# Substitutions in a minibinder against a DUF2829 protein

The target is a DUF2829 domain-containing protein from Bacillales.

Target sequence: METVEYELCEKCEQAMVDAGVVGLTTEEMKEQQAEFDFGMAISFLKEGEKVARKGWNGKGMWIYLVRGTNIPKSNLRNEAALQIADSPLETVQINSHIDMKAADGSIVIGWLASQTDMLAEDWVLV

Starting binder sequence: QSDSDYEFYLSLILVKDGKETPKYFRSEKPPTDEQLERILDALYEHQGFEEITARLRKRPRRRRR

Folding the sequences together gives this model.
């Protein structure tokens, strides 16, 4: 999926120029640590970007979206396989979810947003 | 310059065909309501977006000596 798949029409570009607004690429947003709200953060996650709170002090912590998939039941291992051993279905759906890469390098599966996180406006691209 | 005490940004979430596309803009001065309206009208009319969420915000600029 391409984030630049559409070209702005001449009138759209002219309106932006007339208003003095300058678009930032995702690379520029990362370099400048451009801050945005959680709604924007969710939209960037859906685009495959990594996001973090600026207050996490760049400790190598960020969240990212893991897209769901359907896999054969026989591909499951460990405890998950035990939970569905009696299922009559041939496949199991793994739902989309948000994970965190934690500061120590571990992965937190199923990151939970606090209300403070949801109301924050210091989200940045990583 | 006095406006250098603040930076302004415009964030858009553009919706078309069930897909959300985030866009982020910076400006030295906030667009007027008329200028913002023209941007949104053009996006609706010429790019075919179905819904646009726009937020204009200012943030204090930190200066060092």
């Amino acid at each position: 999926m391409e984030t630049v798949e559409y070209e702005l029409c001449e009138k759209c570009e002219q309106a932006m120029v007339d208003a003095g607004v300058v678009g930032l690429t995702t690379e520029e947003m990362k370099e400048q640590q451009a801050e945005f709200d959680f709604g924007m953060a969710i939209s960037f996650l859906k685009e495959g970007e990594k996001v973090a709170r600026k207050g996490w002090n760049g400790k190598g912590m960020w969240i990212y979206l893991v897209r769901g998939t359907n896999i054969p039941k026989s591909n499951l291992r460990n405890e998950a396989a035990l939970q569905i051993a009696d299922s009559p279905l041939e496949t199991v759906q793994i739902n989309s979810h948000i994970d965190m890469k934690a500061a120590d390098g571990s992965i937190v599966i199923g990151w939970l947003a606090s209300q403070t996180d949801m109301l924050a406006e210091d989200w940045v691209l990583v | 310059q006095s406006d250098s005490d603040y930076e302004f940004y415009l964030s858009l979430i553009l919706v078309k065909d069930g897909k959300e596309t985030p866009k982020y803009f910076r400006s030295e001065k906030p667009p007027t309501d008329e200028q913002l309206e023209r941007i949104l009208d053009a996006l609706y009319e010429h790019q075919g977006f179905e819904e646009i969420t726009a937020r204009l915000r200012k943030r204090p600029r930190r200066r060092r000596r």

All structures and binding outcomes here are computed predictions, not measurements.

## Pro22→Ile, Ser27→His, Ala42→Ile

On the binder's second strand, Pro22 lies against target Met40, Ser43, Phe44 and Glu47, and Ser27 against target Val21. Ala42, in the binder's helix, meets target Cys12.

Enlarging all three is predicted to impair binding severely, and no reliable complex emerges. Crowding is a plausible cause. The starting binder remains the working design.

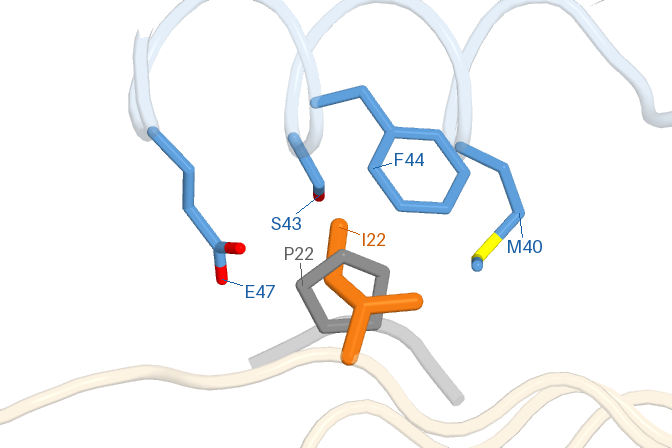
Pro22→Ile beside target Met40, Ser43, Phe44 and Glu47, with the old side chain gray, the new one orange and target residues blue. Dashes in these pictures mark polar contacts in a single prediction; the description keeps to bonds found in a majority of the models.

## Phe25→Tyr, Gln35→Tyr, Arg57→Gln

The binder's Phe25 covers target Met16, Val21, Val22 and Gly23. Its helical Gln35 touches target Ala19 and hydrogen-bonds to the Asp18 backbone, while third-strand Arg57 forms a salt bridge with target Glu121.

This variant outperforms the start in silico and becomes the working design. Tyr25 covers the same patch, Tyr35 rests on target Asp18 and Ala19, and Gln57 gives up the salt bridge. Binder Glu20 gains one with target Lys46. Aromatic packing along the target helix may help, though no substitution is isolated.

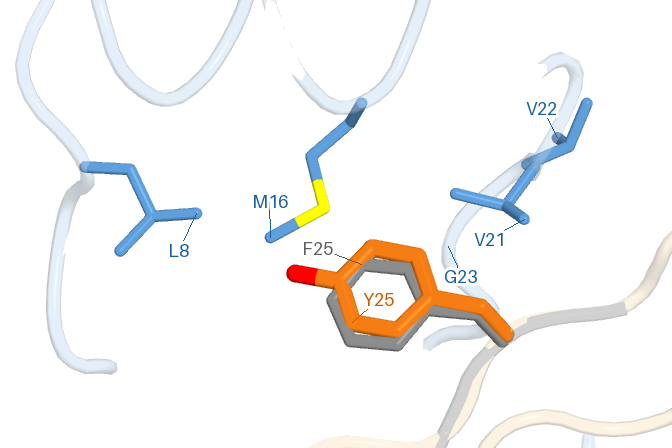
Phe25→Tyr with target Leu8, Met16, Val21, Val22 and Gly23.

## Lys23→Leu, Phe49→Tyr, Thr53→Ile

Binder Lys23 hydrogen-bonds to the backbone of target Tyr6, and loop residue Phe49 leans on that same tyrosine. Thr53, on the third strand, has no lasting target contact.

Computed binding goes down sharply, so the working design stands. Leu23 reaches target Leu8, Tyr49 only grazes target residues 6–8, and Ile53 makes no steady contact. The binder's His46 and Gln47 also lose contacts, suggesting a looser fit at the helix end.

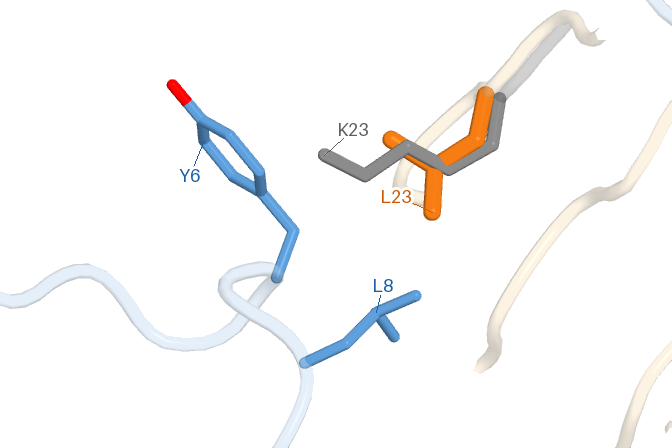
Lys23→Leu near target Tyr6 and Leu8.

## Thr21→Phe, Ala42→Tyr

Two small binder residues turn aromatic: Thr21, which brushes target Tyr6, and Ala42, which sits on target Cys12.

The variant is predicted to bind worse and is dropped. Yet Phe21 packs against target Tyr6, and Tyr42 spreads over target Lys11, Cys12 and Ala15. These added contacts do not explain the decline.

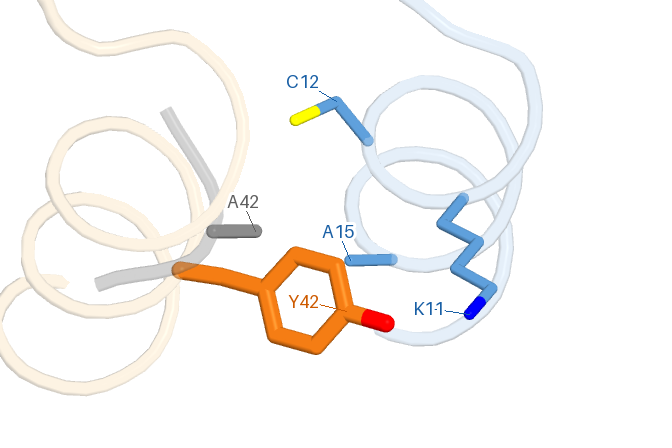
Ala42→Tyr against target Lys11, Cys12 and Ala15.

## Tyr25→Lys, Arg26→Tyr, Arg59→Ala

Binder Tyr25 occupies the patch around target Met16. Arg26 pairs backbones with target Val22 and hydrogen-bonds to Gln32. Arg59 engages the target's Glu35 side chain and Glu121 backbone.

By the model, this variant is far less likely to bind, and with no credible placement it is discarded. Putting a charge on a nonpolar patch and removing a salt bridge could both contribute.

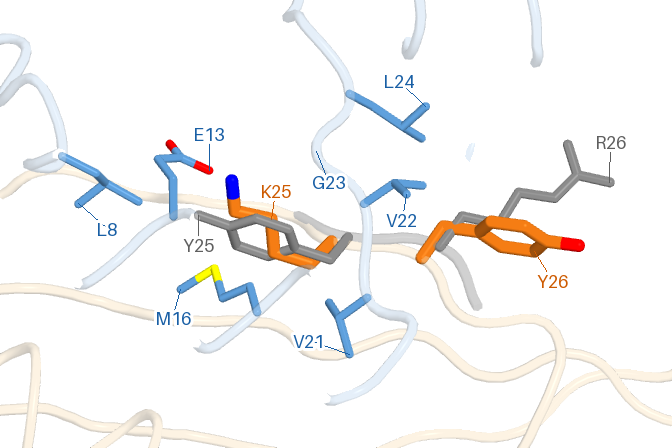
Tyr25→Lys and Arg26→Tyr near target Met16, Val21, Val22, Gly23 and Leu24.

## Tyr24→Leu, Glu28→Asp, Phe49→Tyr

Binder Tyr24 pairs backbones with target Leu24, contacts that residue along with Met29, Ala34, Glu35, Phe36 and Met40, and hydrogen-bonds to the Glu35 backbone. In the binder's loops, Glu28 has no steady partner and Phe49 touches target Tyr6.

Together the substitutions are predicted to improve binding, and all are carried forward. The binder's new Leu24 keeps the backbone pairing and contacts with target Leu24, Met29 and Met40. Asp28 stays unengaged, while Tyr49 now hydrogen-bonds to target Tyr6. Leucine may fit this nonpolar site more easily, or the new hydrogen bond may be responsible.

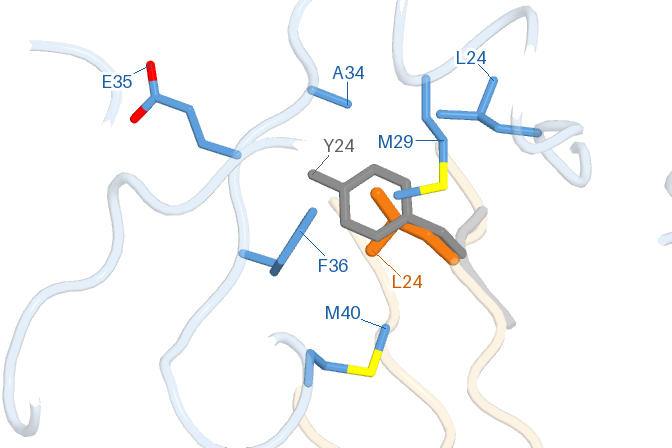
Binder Tyr24→Leu among target Leu24, Met29, Ala34, Glu35, Phe36 and Met40.

## Leu12→Tyr, Arg59→Asn, Arg62→Leu

On the binder's first strand, Leu12 skims target Met16 and Met40. Arg59 bridges to target Glu35, and Arg62, in the tail, hydrogen-bonds to the target's Gln32 backbone while lying near the like-charged Lys54.

The variant badly underperforms in silico, yields no dependable complex and is set aside. Lost arginine contacts or extra bulk at position 12 could outweigh any relief of charge repulsion.

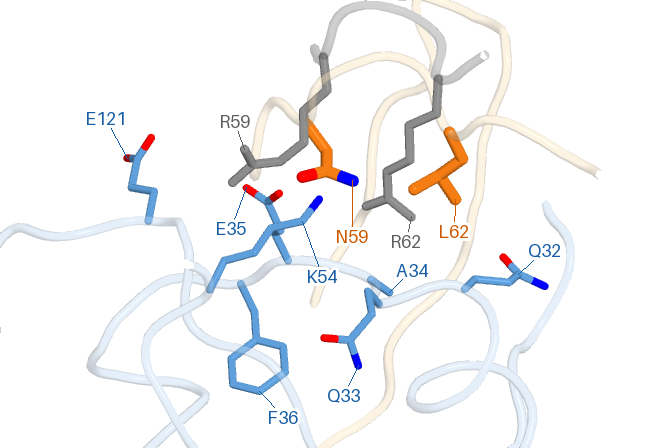
Arg59→Asn and Arg62→Leu near target Gln32, Glu35, Lys54 and Glu121.

## Pro22→Leu, Tyr25→Phe, Arg26→Trp

All three lie on the binder's second strand: Pro22 against the target helix bearing Met40 and Phe44, Tyr25 on the Met16 patch, and Arg26 paired with the target's Val22 backbone.

Predicted binding is much worse, and the working design is unchanged. The new residues preserve those contacts, with Leu22 adding a backbone hydrogen bond to target Glu47 and Trp26 touching target Val22 and Leu24. However, binder Ile13 loses target Met40, and binder Glu20 loses target Ser43 and Lys46. Replacing the rigid proline may unsettle this part of the binder.

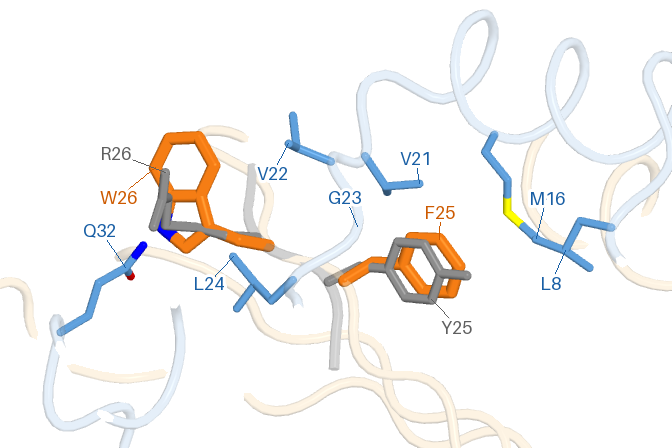
Tyr25→Phe and Arg26→Trp beside target Met16, Val21, Val22 and Leu24.

## Lys19→Gly, Leu24→Ala, Pro31→Met

Binder Lys19 forms a salt bridge with target Glu47, and binder Leu24 nestles among target Leu24, Met29 and Met40. Loop residue Pro31 has only faint contact with target Ala19 and Val21.

Computed binding falls steeply, and nothing is kept. Gly19 cannot make the salt bridge, Ala24 no longer reaches target Met40, and Met31 adds little. Binder Leu43 and Gln47 also lose contacts. Trimming two interacting side chains probably costs both charge pairing and packing.

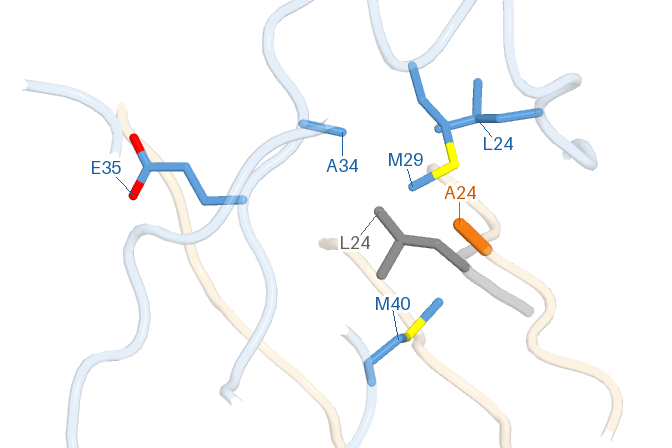
Binder Leu24→Ala with target Leu24, Met29 and Met40.

## Leu12→Met, Glu20→Gly, Pro31→Leu

Binder Leu12 and Pro31 touch the target only lightly, whereas Glu20 hydrogen-bonds to target Ser43 and pairs with Lys46.

This combination is predicted to impair binding greatly and is not retained. Met12 reaches target Leu8 and Met16 and Leu31 remains marginal, but Gly20 has no steady contact. The binder shifts, with Ser11 and Pro22 leaving target Met40. Glu20 may help hold it in register.

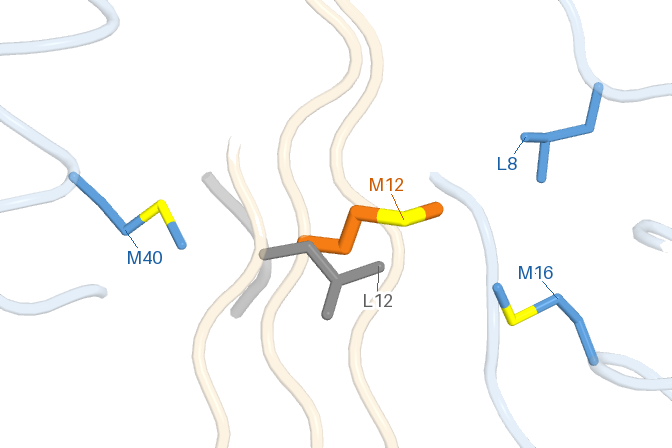
Leu12→Met near target Leu8, Met16 and Met40.

## Lys23→Leu, Gln47→Gly

Binder Lys23 now rests on target Tyr6. Gln47, at the end of the binder's helix, touches target Leu8 and Cys12 and hydrogen-bonds to the Glu7 and Cys9 backbones.

By the model, the variant is more likely to bind, and it becomes the working design. Gly47 makes little contact, but Leu23 packs against target Tyr6 and Leu8, binder Thr21 gains Tyr6, and binder Tyr49 gains Leu8. Removing the glutamine may let this nonpolar cluster close. Since Leu23 and Tyr49 both appeared in an earlier discarded variant, either their surroundings matter or Thr53→Ile was the problem there.

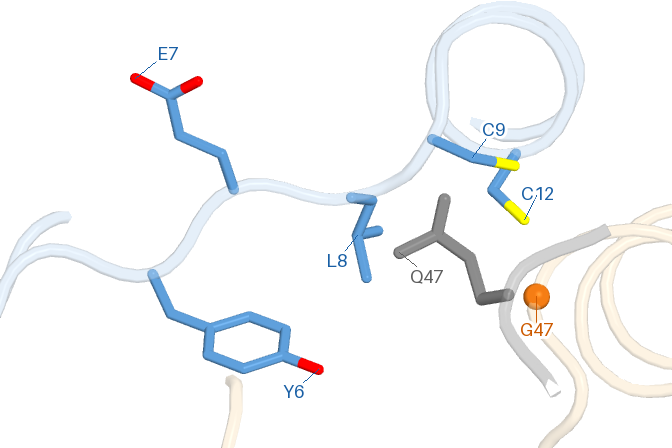
Gln47→Gly beside target Tyr6, Glu7, Leu8, Cys9 and Cys12.

## Tyr25→Glu, Ala42→Ser, Leu43→Asp

These binder positions all face nonpolar target surface: Tyr25 the Met16 patch, Ala42 the side of Cys12, and Leu43 a site formed by Leu8, Cys12 and Met16.

Predicted binding collapses, leaving no trustworthy pose, and the working design stays. Burying two carboxylates without counter-charges is the likely penalty.

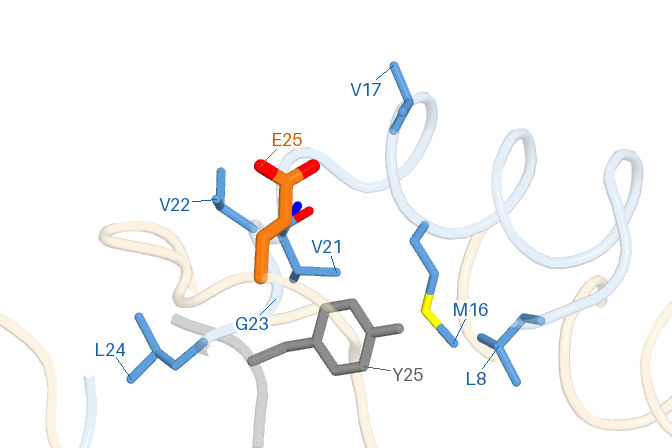
Tyr25→Glu, with the variant overlaid on the earlier design's pose, near target Met16, Val21, Val22 and Gly23.

## Tyr49→Phe, Arg59→Pro, Arg62→Met

Binder Tyr49 hydrogen-bonds to target Tyr6 and touches Leu8. Arg59 and Arg62 both form salt bridges with target Glu35, and bond to the target backbone at Glu121 and Gln33, respectively.

The variant underperforms the working design in silico and is dropped. Phe49 packs against target Tyr6 and Leu8 but lacks the bonding hydroxyl, while Pro59 and Met62 disengage. Binder Gln57 also loses a hydrogen bond to target Glu121. The missing polar contacts probably account for the decline.

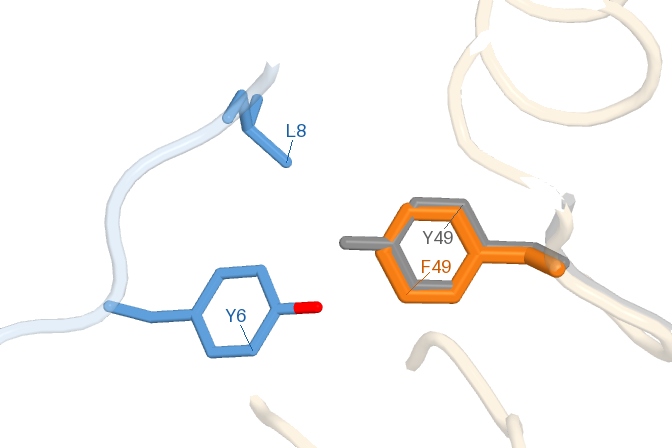
Tyr49→Phe with target Tyr6 and Leu8.

## Ser27→Asp, Arg62→Ser

Binder Ser27 abuts target Val21, and Arg62 reaches target Gln33 and Glu35.

Computed binding goes down heavily, with no convincing complex, so neither substitution is kept. The previous variant still docked without Arg62, which hints that a carboxylate beside the valine is the larger problem.

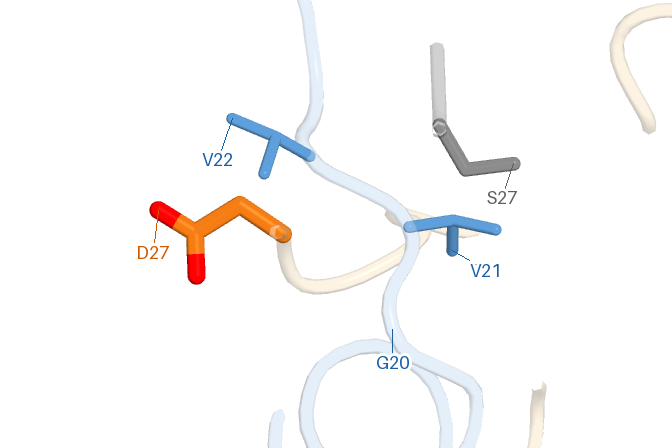
Ser27→Asp, with the variant overlaid on the earlier design's pose, beside target Gly20, Val21 and Val22.

## Tyr9→Trp, Leu12→Asp, Leu23→Asn

On the binder's first strand, Tyr9 grazes target Leu24 and Ala34, and Leu12 grazes target Met16 and Met40. Binder Leu23 covers target Tyr6 and Leu8.

This variant is predicted to bind far worse, finds no reliable placement and is discarded. Swapping leucines for polar residues may disrupt the interface, the binder's own fold, or both.

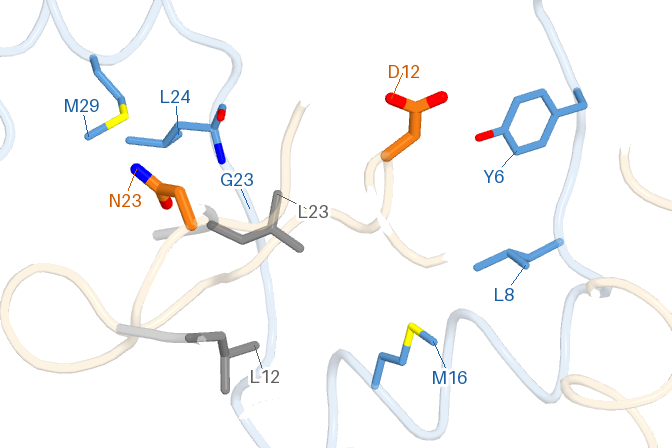
Leu23→Asn and Leu12→Asp near target Tyr6, Leu8 and Met16.

## Tyr25→Leu, Ala42→Val

Binder Tyr25 spans target Met16, Val21, Val22 and Gly23, and Ala42 meets target Cys12.

The model rates this variant less likely to bind, so the working design holds. Leu25 touches the same residues and Val42 adds target Lys11 and Ala15, but binder Tyr49 loses target Tyr6 and Leu8. A branched side chain at 42 may nudge the helix, or leucine may cover the patch less well than a ring.

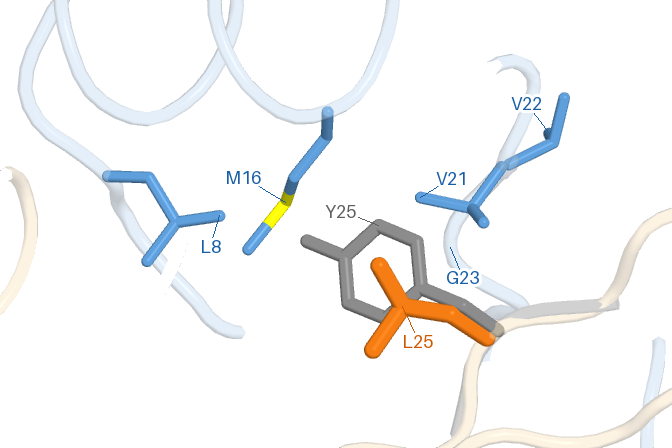
Tyr25→Leu with target Leu8, Met16, Val21, Val22 and Gly23.

## The final design

The best design carries Lys23→Leu, Tyr24→Leu, Phe25→Tyr, Glu28→Asp, Gln35→Tyr, Gln47→Gly, Phe49→Tyr and Arg57→Gln. It is predicted to bind far better than the start, through a confidently modelled interface.

Final binder sequence: QSDSDYEFYLSLILVKDGKETPLLYRSDKPPTDEYLERILDALYEHGGYEEITARLQKRPRRRRR

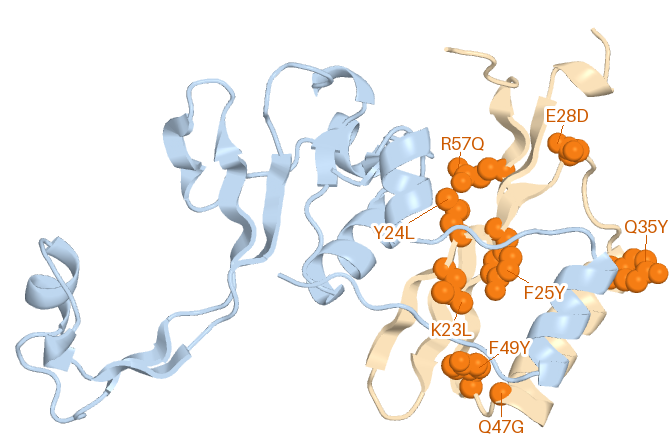
The final complex, with the target pale blue, the binder pale orange and side chains that differ from the start as orange spheres.

## What this target wants from a binder

The predictions favor a binder strand whose residues 24 and 26 pair with the target backbone at Leu24 and Val22. Along it, they favor proline at 22 against target Met40 and Phe44, leucines at 23 and 24, an aromatic ring at 25 over target Met16 and Val21, and a small neutral residue at 27.

The binder's helix does best with Tyr35, Ile39 and Leu43 on the target surface from Leu8 to Ala19, alanine at 42, and glycine at 47, which appears to leave room for Leu23 and Tyr49 around target Tyr6 and Leu8. Charges are favored at the rim: binder Lys19 with target Glu47, Glu20 with target Lys46, and Arg55, Arg59 and Arg62 toward target Glu35, Asp37 and Glu121.

The predictions argue against charges on the nonpolar patches, bulk at 42, and stripping the rim's salt bridges. Because substitutions always came in groups, each single-position preference remains an inference.